Variants of a small helical binder against a DUF4268 domain-containing protein from Chloroflexota

The target was a DUF4268 domain-containing protein from Chloroflexota, with the sequence: MPFSEIEQRYEDFFQLPLHNLGMDHELFSVEKGGGGRWHGFSTGFSGVLYRIAFLQGEKPAVRIVIDLSDREWNHRLFHRLSGRRDAIEAHLSHPLEWDCVEGRRRCIVSVVREGSIADPRETWPELQQWMIEWLLAFKRVFTPHLQELVE
The binder, a 65-residue minibinder, started from this sequence: DVDPSTPAGRRALARARQAKMREQLIKDMKAILKKHGVPYDEDMSFMELLMLVMKNDLLDELVNQ

The two are predicted to dock like this:
Amino acid sequence: MPFSEIEQRYEDFFQLPLHNLGMDHELFSVEKGGGGRWHGFSTGFSGVLYRIAFLQGEKPAVRIVIDLSDREWNHRLFHRLSGRRDAIEAHLSHPLEWDCVEGRRRCIVSVVREGSIADPRETWPELQQWMIEWLLAFKRVFTPHLQELVE
Amino acid sequence: DVDPSTPAGRRALARARQAKMREQLIKDMKAILKKHGVPYDEDMSFMELLMLVMKNDLLDELVNQ
Repeated sequence: MPFSEIEQRYEDFFQLPLHNLGMDHELFSVEKGGGGRWHGFSTGFSGVLYRIAFLQGEKPAVRIVIDLSDREWNHRLFHRLSGRRDAIEAHLSHPLEWDCVEGRRRCIVSVVREGSIADPRETWPELQQWMIEWLLAFKRVFTPHLQELVE
Repeated sequence: DVDPSTPAGRRALARARQAKMREQLIKDMKAILKKHGVPYDEDMSFMELLMLVMKNDLLDELVNQ
């Protein structure tokens, strides 16, 4: 598949969730990257974004990404947030992937599922809704913790 | 009933968890709409309820509960 066709395919996929989320000023996309593979949304805190994404392994994901230039700050925030892990996962009734590797600047918490941008377009509405549901769930569960931990 | 040691069991568990989360979001959206006197149909889909919440400027209340 030509590079421009895959970028168009990502653009087509994200049009629906971006439109629906962008109807509220607090959930519109503030950043994108990876050739259109991910879109970032503000948490209200500098250096911390929610993302809806297809990971390089082609798997759909919803993430919170902590990525200030200050690696030690990122790791401290992640550590403090990880102290809330049991409460967060209990609220969601779902485990998350908590990833903060020594030596890397950014720290990430994710939910990941099976799927691919290459899947038939008729499967897209279910996947698009999955991303919207998890983004709302992440905003609902993480906001009070971030307010306590960043303030 | 669900066997998490098999791929099929893990997929069934993931679907059940997602359905539980969706059900809770739907319940909370309906509660907010009712609180503010915004009519809705009990059989509205998740996306229909979300659009109604957003059109009435109630999304902040939903996410800050």
Every structure and every change in binding described here was computed by a model that judges predicted interfaces; nothing was measured.

The first variant carried a single swap, R17->S, on the binder's first helix. Grafting it onto the parent, here the starting design, was predicted to leave the grip on the target about the same. In the parent, R17 lay against H94 and P95 in a loop of the target. S17 gave up P95 but stayed against H94, and its side chain formed a hydrogen bond to the backbone of S93. The new polar contact may have offset the lost arginine surface. The parent stayed as it was.

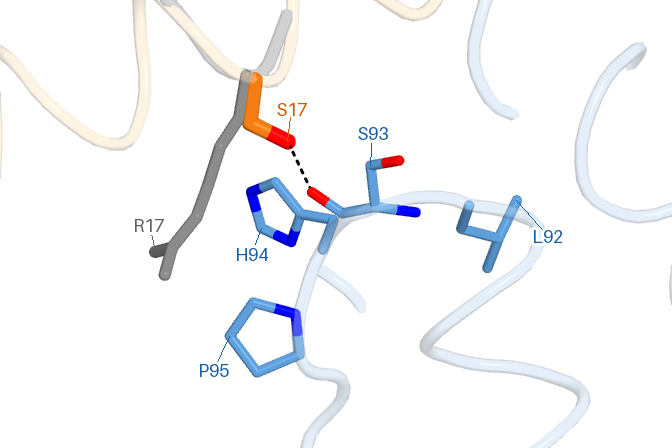
The R17->S swap on the binder, with the old side chain gray, the new one orange and the target's L92, S93, H94 and P95 blue. Dashes in these pictures mark polar contacts in a single prediction; the discussion ignores those that don't recur across predictions.

The next variant combined R17->Y and R22->T on the first helix with F46->Y on the second. Its predicted binding change was a large decrease against the parent. Before the swaps, R17 touched the target's H94 and P95, R22 formed a salt bridge with E133, and F46 packed against Q129 and E133. The model could not place the variant reliably, so its new contacts cannot be read. Losing the arginine charge opposite E133 may have contributed, but the three swaps came together and none can be singled out. The parent was kept.

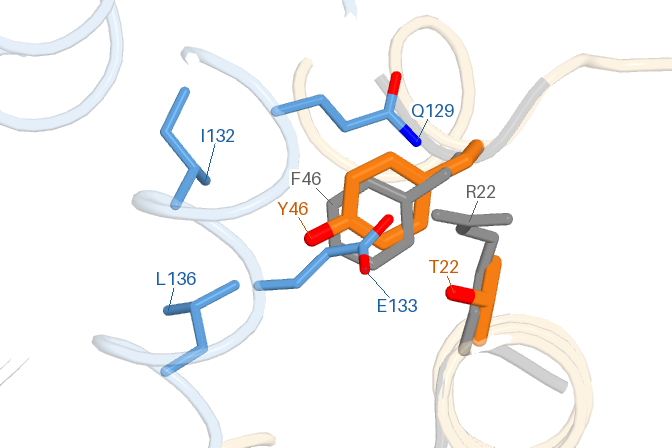
The F46->Y and R22->T swaps on the binder, laid onto the earlier design's pose, with the target's Q129, I132, E133 and L136.

Q18->V came next, again on the first helix. Predicted binding deteriorated greatly versus the parent. Q18 had hydrogen-bonded to the target's W130, E133 and W134 while lying against both tryptophans. V18 kept only a packing contact with W130. Valine's side chain cannot hydrogen-bond, and the loss of that polar link is a likely reason for the result. Q18 remained in the parent.

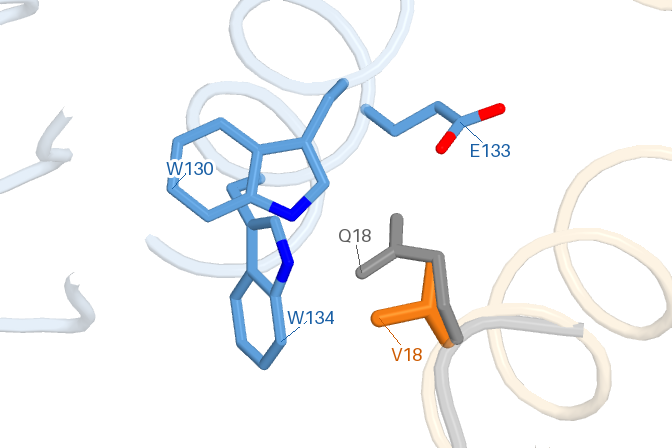
The Q18->V swap on the binder, with the target's W130, E133 and W134.

F46->L tested a smaller hydrophobic side chain on the second helix. With the parent as the point of comparison, the predicted outcome was a plain loss. F46 had covered Q129 and E133 on the target; L46 still met E133 but no longer reached Q129. Leucine is smaller than phenylalanine and has no aromatic ring, so reduced coverage probably mattered. The parent kept F46.

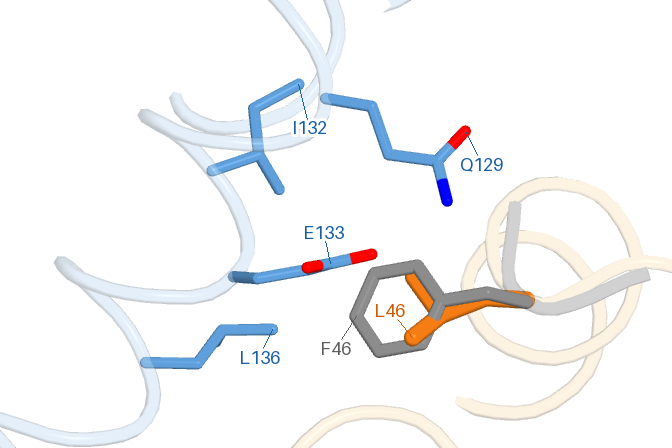
The F46->L swap on the binder, with the target's Q129, I132, E133 and L136.

Another variant brought together L52->I and M54->K on the second helix and L62->F on the third. Adding them was expected to make binding tighter, by a plain margin. Neither L52 nor I52 had a steady contact with the target. M54 had packed on N20, L21 and M23; K54 left L21 but hydrogen-bonded to N20, through both that residue's side chain and its backbone. At position 62, the binder's own backbone kept its hydrogen bond to R140, while the new phenyl ring added packing on L136 and R140. Extra polar contact at one site and extra hydrophobic surface at the other both fit the gain, but their shares cannot be separated. All three swaps were carried forward into a new parent.

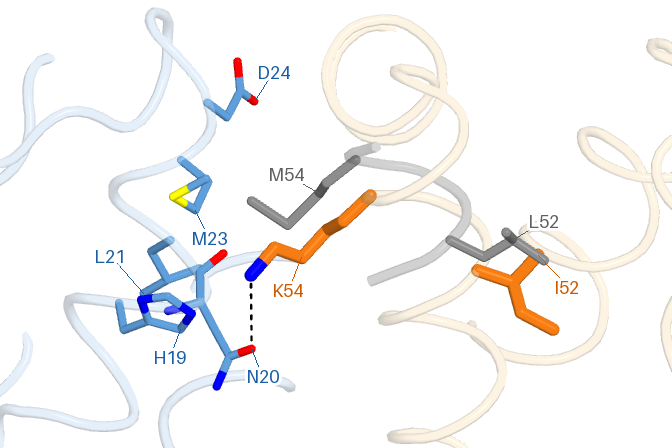
The M54->K and L52->I swaps on the binder, with the target's H19, N20, L21, M23 and D24.

R22->Q was then tried on that parent. Grafting it on was predicted to leave binding about the same. R22 had packed on the target's E133 and paired with it in a salt bridge; Q22 still packed there and replaced the charge pairing with a hydrogen bond. That uncharged polar link was apparently an adequate substitute. The swap was not carried forward.

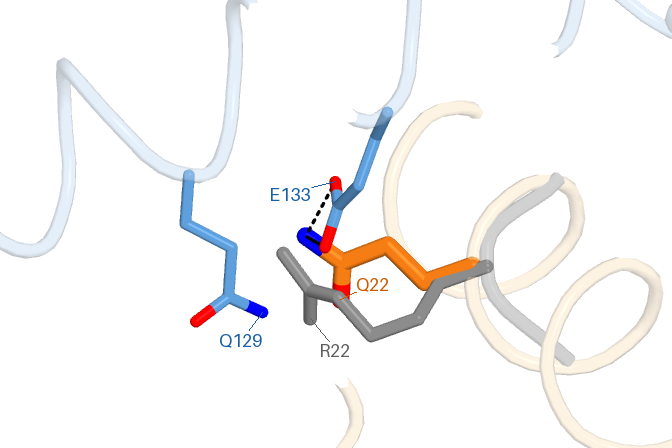
The R22->Q swap on the binder, with the target's Q129 and E133.

Q18->N shortened the side chain facing the target's tryptophans. The predicted change in binding was close to none. Where Q18 had bonded to W130, E133 and W134, N18 held only a hydrogen bond to W134, and the packing on both tryptophans went. Keeping one polar link may have been enough to hold the parent's level. Q18 stayed in the parent.

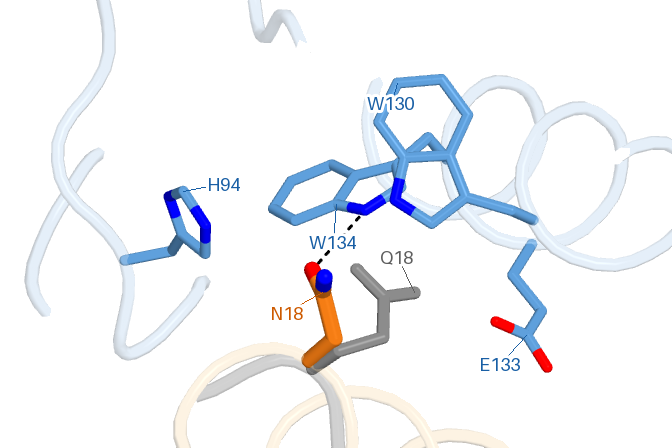
The Q18->N swap on the binder, with the target's H94, W130, E133 and W134.

M21->Y put an aromatic, polar-tipped side chain in the middle of the first helix. Predicted binding fell far below the parent's. M21 had packed on E133, W134 and A137, along one helix of the target. Y21 kept A137 but otherwise turned to H91 and L92, including a hydrogen bond to H91, and K20 beside it lost its packing on S93. The bulkier, rigid ring probably did not fit where the flexible methionine had. M21 was retained.

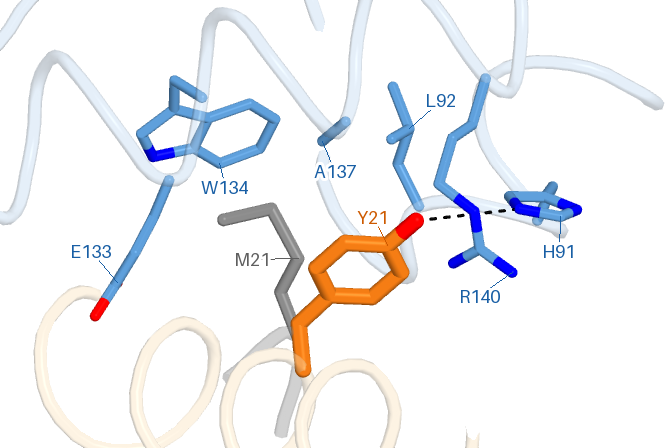
The M21->Y swap on the binder, with the target's H91, L92, E133, W134, A137 and R140.

R22->H returned to the site facing E133. Against the parent, the predicted result was a wash. H22 packed on E133 and hydrogen-bonded to it, in place of arginine's packing and salt bridge. As with glutamine, a polar side chain that still reached the target's acid seemed sufficient. The parent kept R22.

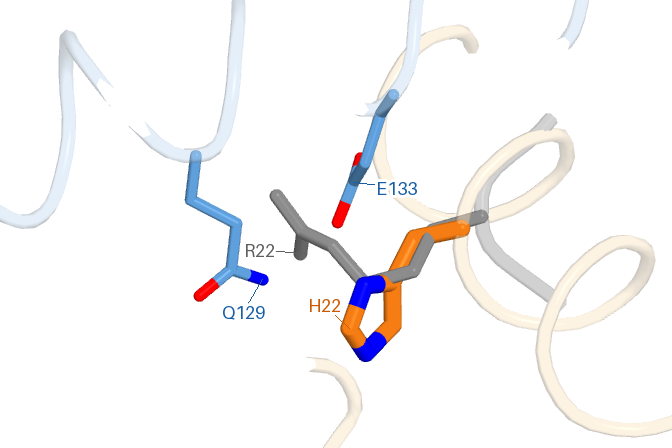
The R22->H swap on the binder, with the target's Q129 and E133.

Q18->T placed a small hydroxyl-bearing side chain at position 18. It was expected to make binding tighter than the parent's, by a plain margin. T18 hydrogen-bonded to W134 and gave up Q18's other contacts with W130, E133 and W134. Elsewhere, the binder's R11 came to rest against the target's E114. N18 had made the same bond to W134 without a gain, so that bond alone does not explain the result, and the contacts leave the reason open. T18 joined the parent.

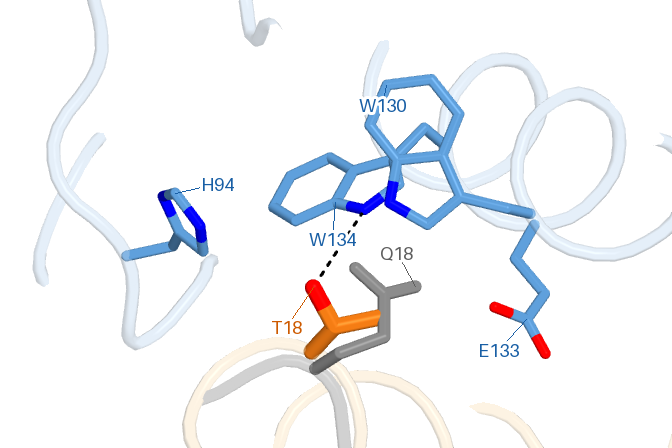
The Q18->T swap on the binder, with the target's H94, W130, E133 and W134.

F46->V, M47->L and K54->E changed three positions on the second helix together. Grafting them onto the parent was predicted to loosen its grip greatly. F46 had packed on Q129, I132 and E133, whereas V46 had no steady contact. M47 left Q129 and I132, and L47 met H25 instead. K54 had hydrogen-bonded to the backbone of H19 and N20 and packed on N20 and M23; E54 held none of this. The whole binder also shifted on the target. Lost hydrophobic surface and reversed charge are both plausible causes, but the swaps cannot be ranked. None was kept.

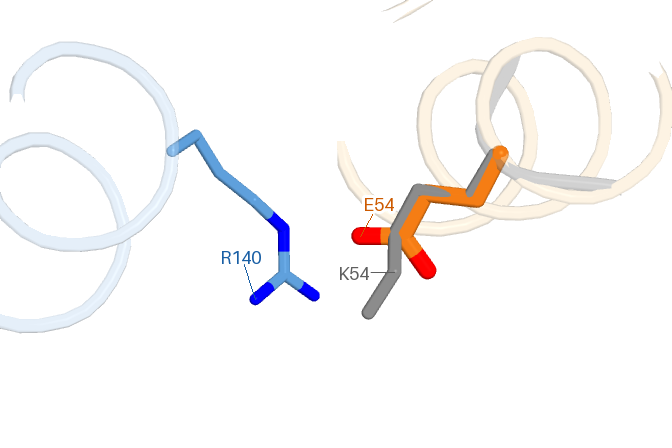
The K54->E swap on the binder, with the old binder laid onto the new pose and the target's R140 drawn.

T18->Y, D28->Q and K54->Y came as another set, the first two on the first helix and the last on the second. The predicted change in binding was a large decrease. The parent's T18 bonded to W134, D28 formed a salt bridge with R140, and K54 held the backbone of H19 and N20. The model gave no dependable placement for the new side chains. Removing the charge opposite R140 may have hurt, though the set does not isolate it. The parent was unchanged.

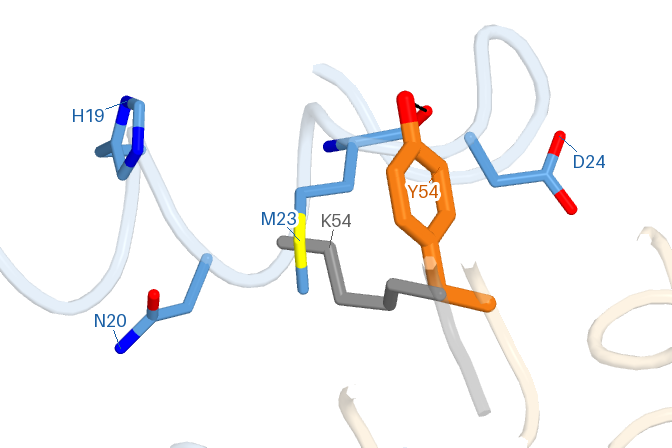
The K54->Y swap on the binder, with the target's H19, N20, M23 and D24.

K20->L and L25->F on the first helix were joined with D60->E on the third. Binding was predicted to deteriorate greatly versus the parent. K20 had packed on the target's S93, and L20 had no steady contact. F25 kept L25's contacts with E133 and R140 and added A137. D60 had hydrogen-bonded to H25, but E60 lost that residue and sat near E26, an acid of like charge. That repulsion may have contributed; the individual effects remain unknown. The parent kept K20, L25 and D60.

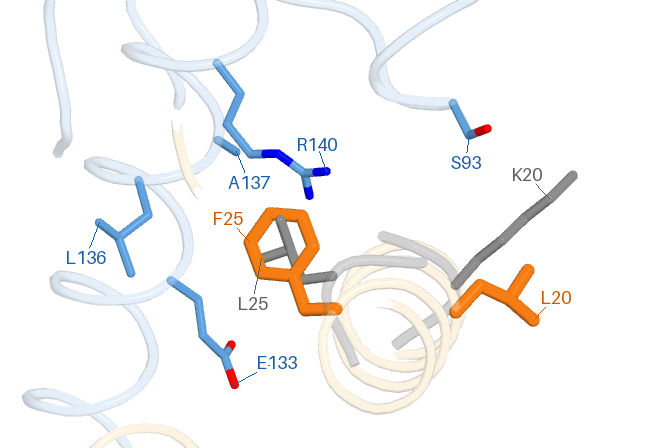
The L25->F and K20->L swaps on the binder, with the target's S93, E133, L136, A137 and R140.

T18->V exchanged a hydroxyl for a methyl group in a side chain of similar size. Compared with the parent, the predicted outcome was a plain loss. T18's hydrogen bond to W134 disappeared, V18 packed on W130 instead, and R11 lost E114. Because the two side chains are so alike in shape, the missing polar group is the likeliest reason. T18 stayed.

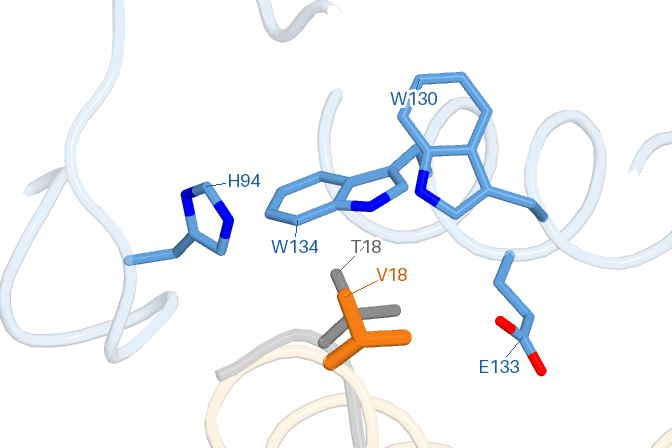
The T18->V swap on the binder, with the target's H94, W130, E133 and W134.

N64->F added a large hydrophobic side chain near the end of the third helix. It was expected to make binding no different from the parent's. N64 had only grazed T143, while F64 packed on E26, K139 and T143. The contacts do not explain why this added surface brought no predicted benefit. N64 was kept.

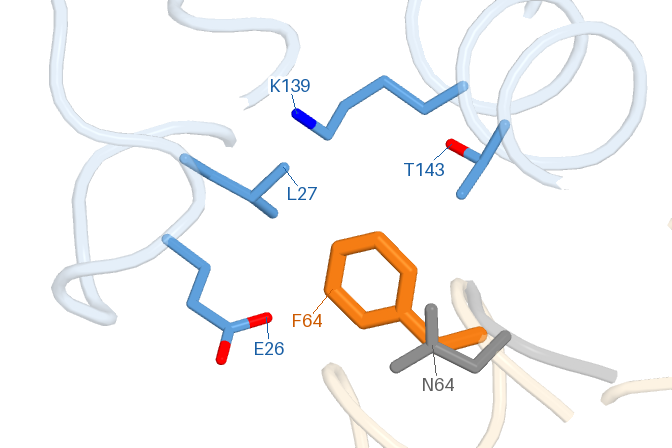
The N64->F swap on the binder, with the target's E26, L27, K139 and T143.

M21->W tried the largest aromatic side chain at position 21. Grafting it onto the parent was predicted to weaken binding greatly. W21 kept A137 and gained L92 but lost M21's packing on E133 and W134, and the neighboring T18 lost its hydrogen bond to W134. As with tyrosine, the bulk of a rigid ring was probably a poor match for this site. M21 remained.

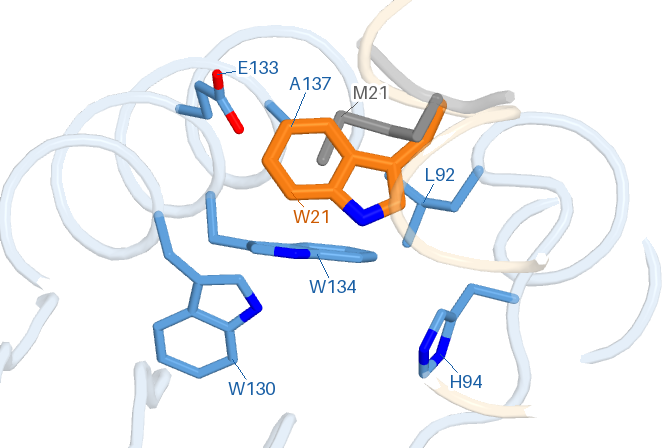
The M21->W swap on the binder, with the target's L92, H94, W130, E133, W134 and A137.

R22->Q, M47->V and L59->F were combined across the binder's three helices. The predicted result was a large loss against the parent. R22 had its salt bridge with E133, M47 packed on Q129 and I132, and L59 only brushed L136. No reliable placement emerged for the variant. R22->Q had been neutral alone on an earlier parent, so suspicion falls on the other swaps or on the combination, without settling which. None was carried forward.

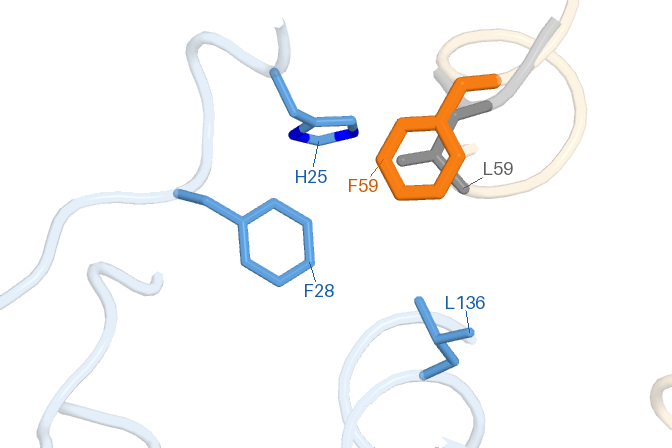
The L59->F swap on the binder, laid onto the earlier design's pose, with the target's H25, F28 and L136.

The overall best was therefore the parent carrying Q18->T, L52->I, M54->K and L62->F, predicted to bind far better than the starting design. Its sequence was: DVDPSTPAGRRALARARTAKMREQLIKDMKAILKKHGVPYDEDMSFMELLMIVKKNDLLDEFVNQ

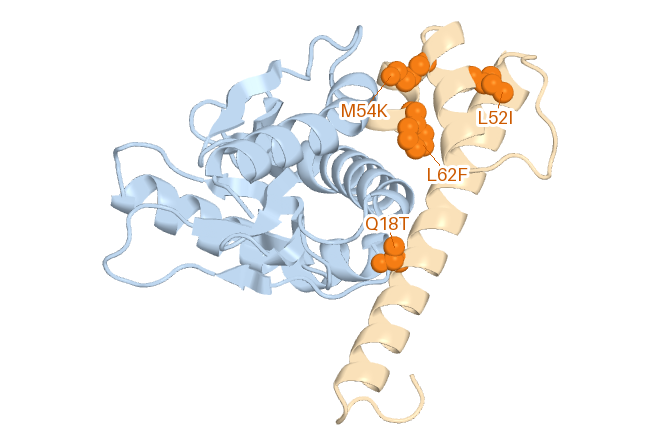
The whole final complex, with the target pale blue, the binder pale orange and the side chains that differ from the start shown as orange spheres.

For this target, the predictions favor a first helix that lies along the target helix containing W130, E133, W134, A137 and R140. Position 18 wants a small polar side chain that can hydrogen-bond to W134: threonine did best, asparagine matched glutamine, and valine lost ground on both parents. Position 21 wants flexible methionine, not tyrosine or tryptophan. Position 22 should keep a polar partner for E133, where arginine, glutamine and histidine were about equal when tried singly. Position 17 tolerated serine.

On the second helix, the predictions favor phenylalanine at position 46, since leucine alone was worse. Lysine at 54, facing H19, N20 and M23, and phenylalanine at 62 on the third helix, facing L136 and R140, came in with a gain they shared with L52->I, so their separate worth is unproven. Methionine at 47, aspartate at 28 opposite R140 and aspartate at 60 beside H25 also look worth keeping, though their replacements were tested only in groups. What to avoid is bulky aromatics at 21 and the loss of hydrogen bonding at 18; more cautiously, avoid an acid at 54. Added contact is no guarantee either, as N64->F showed.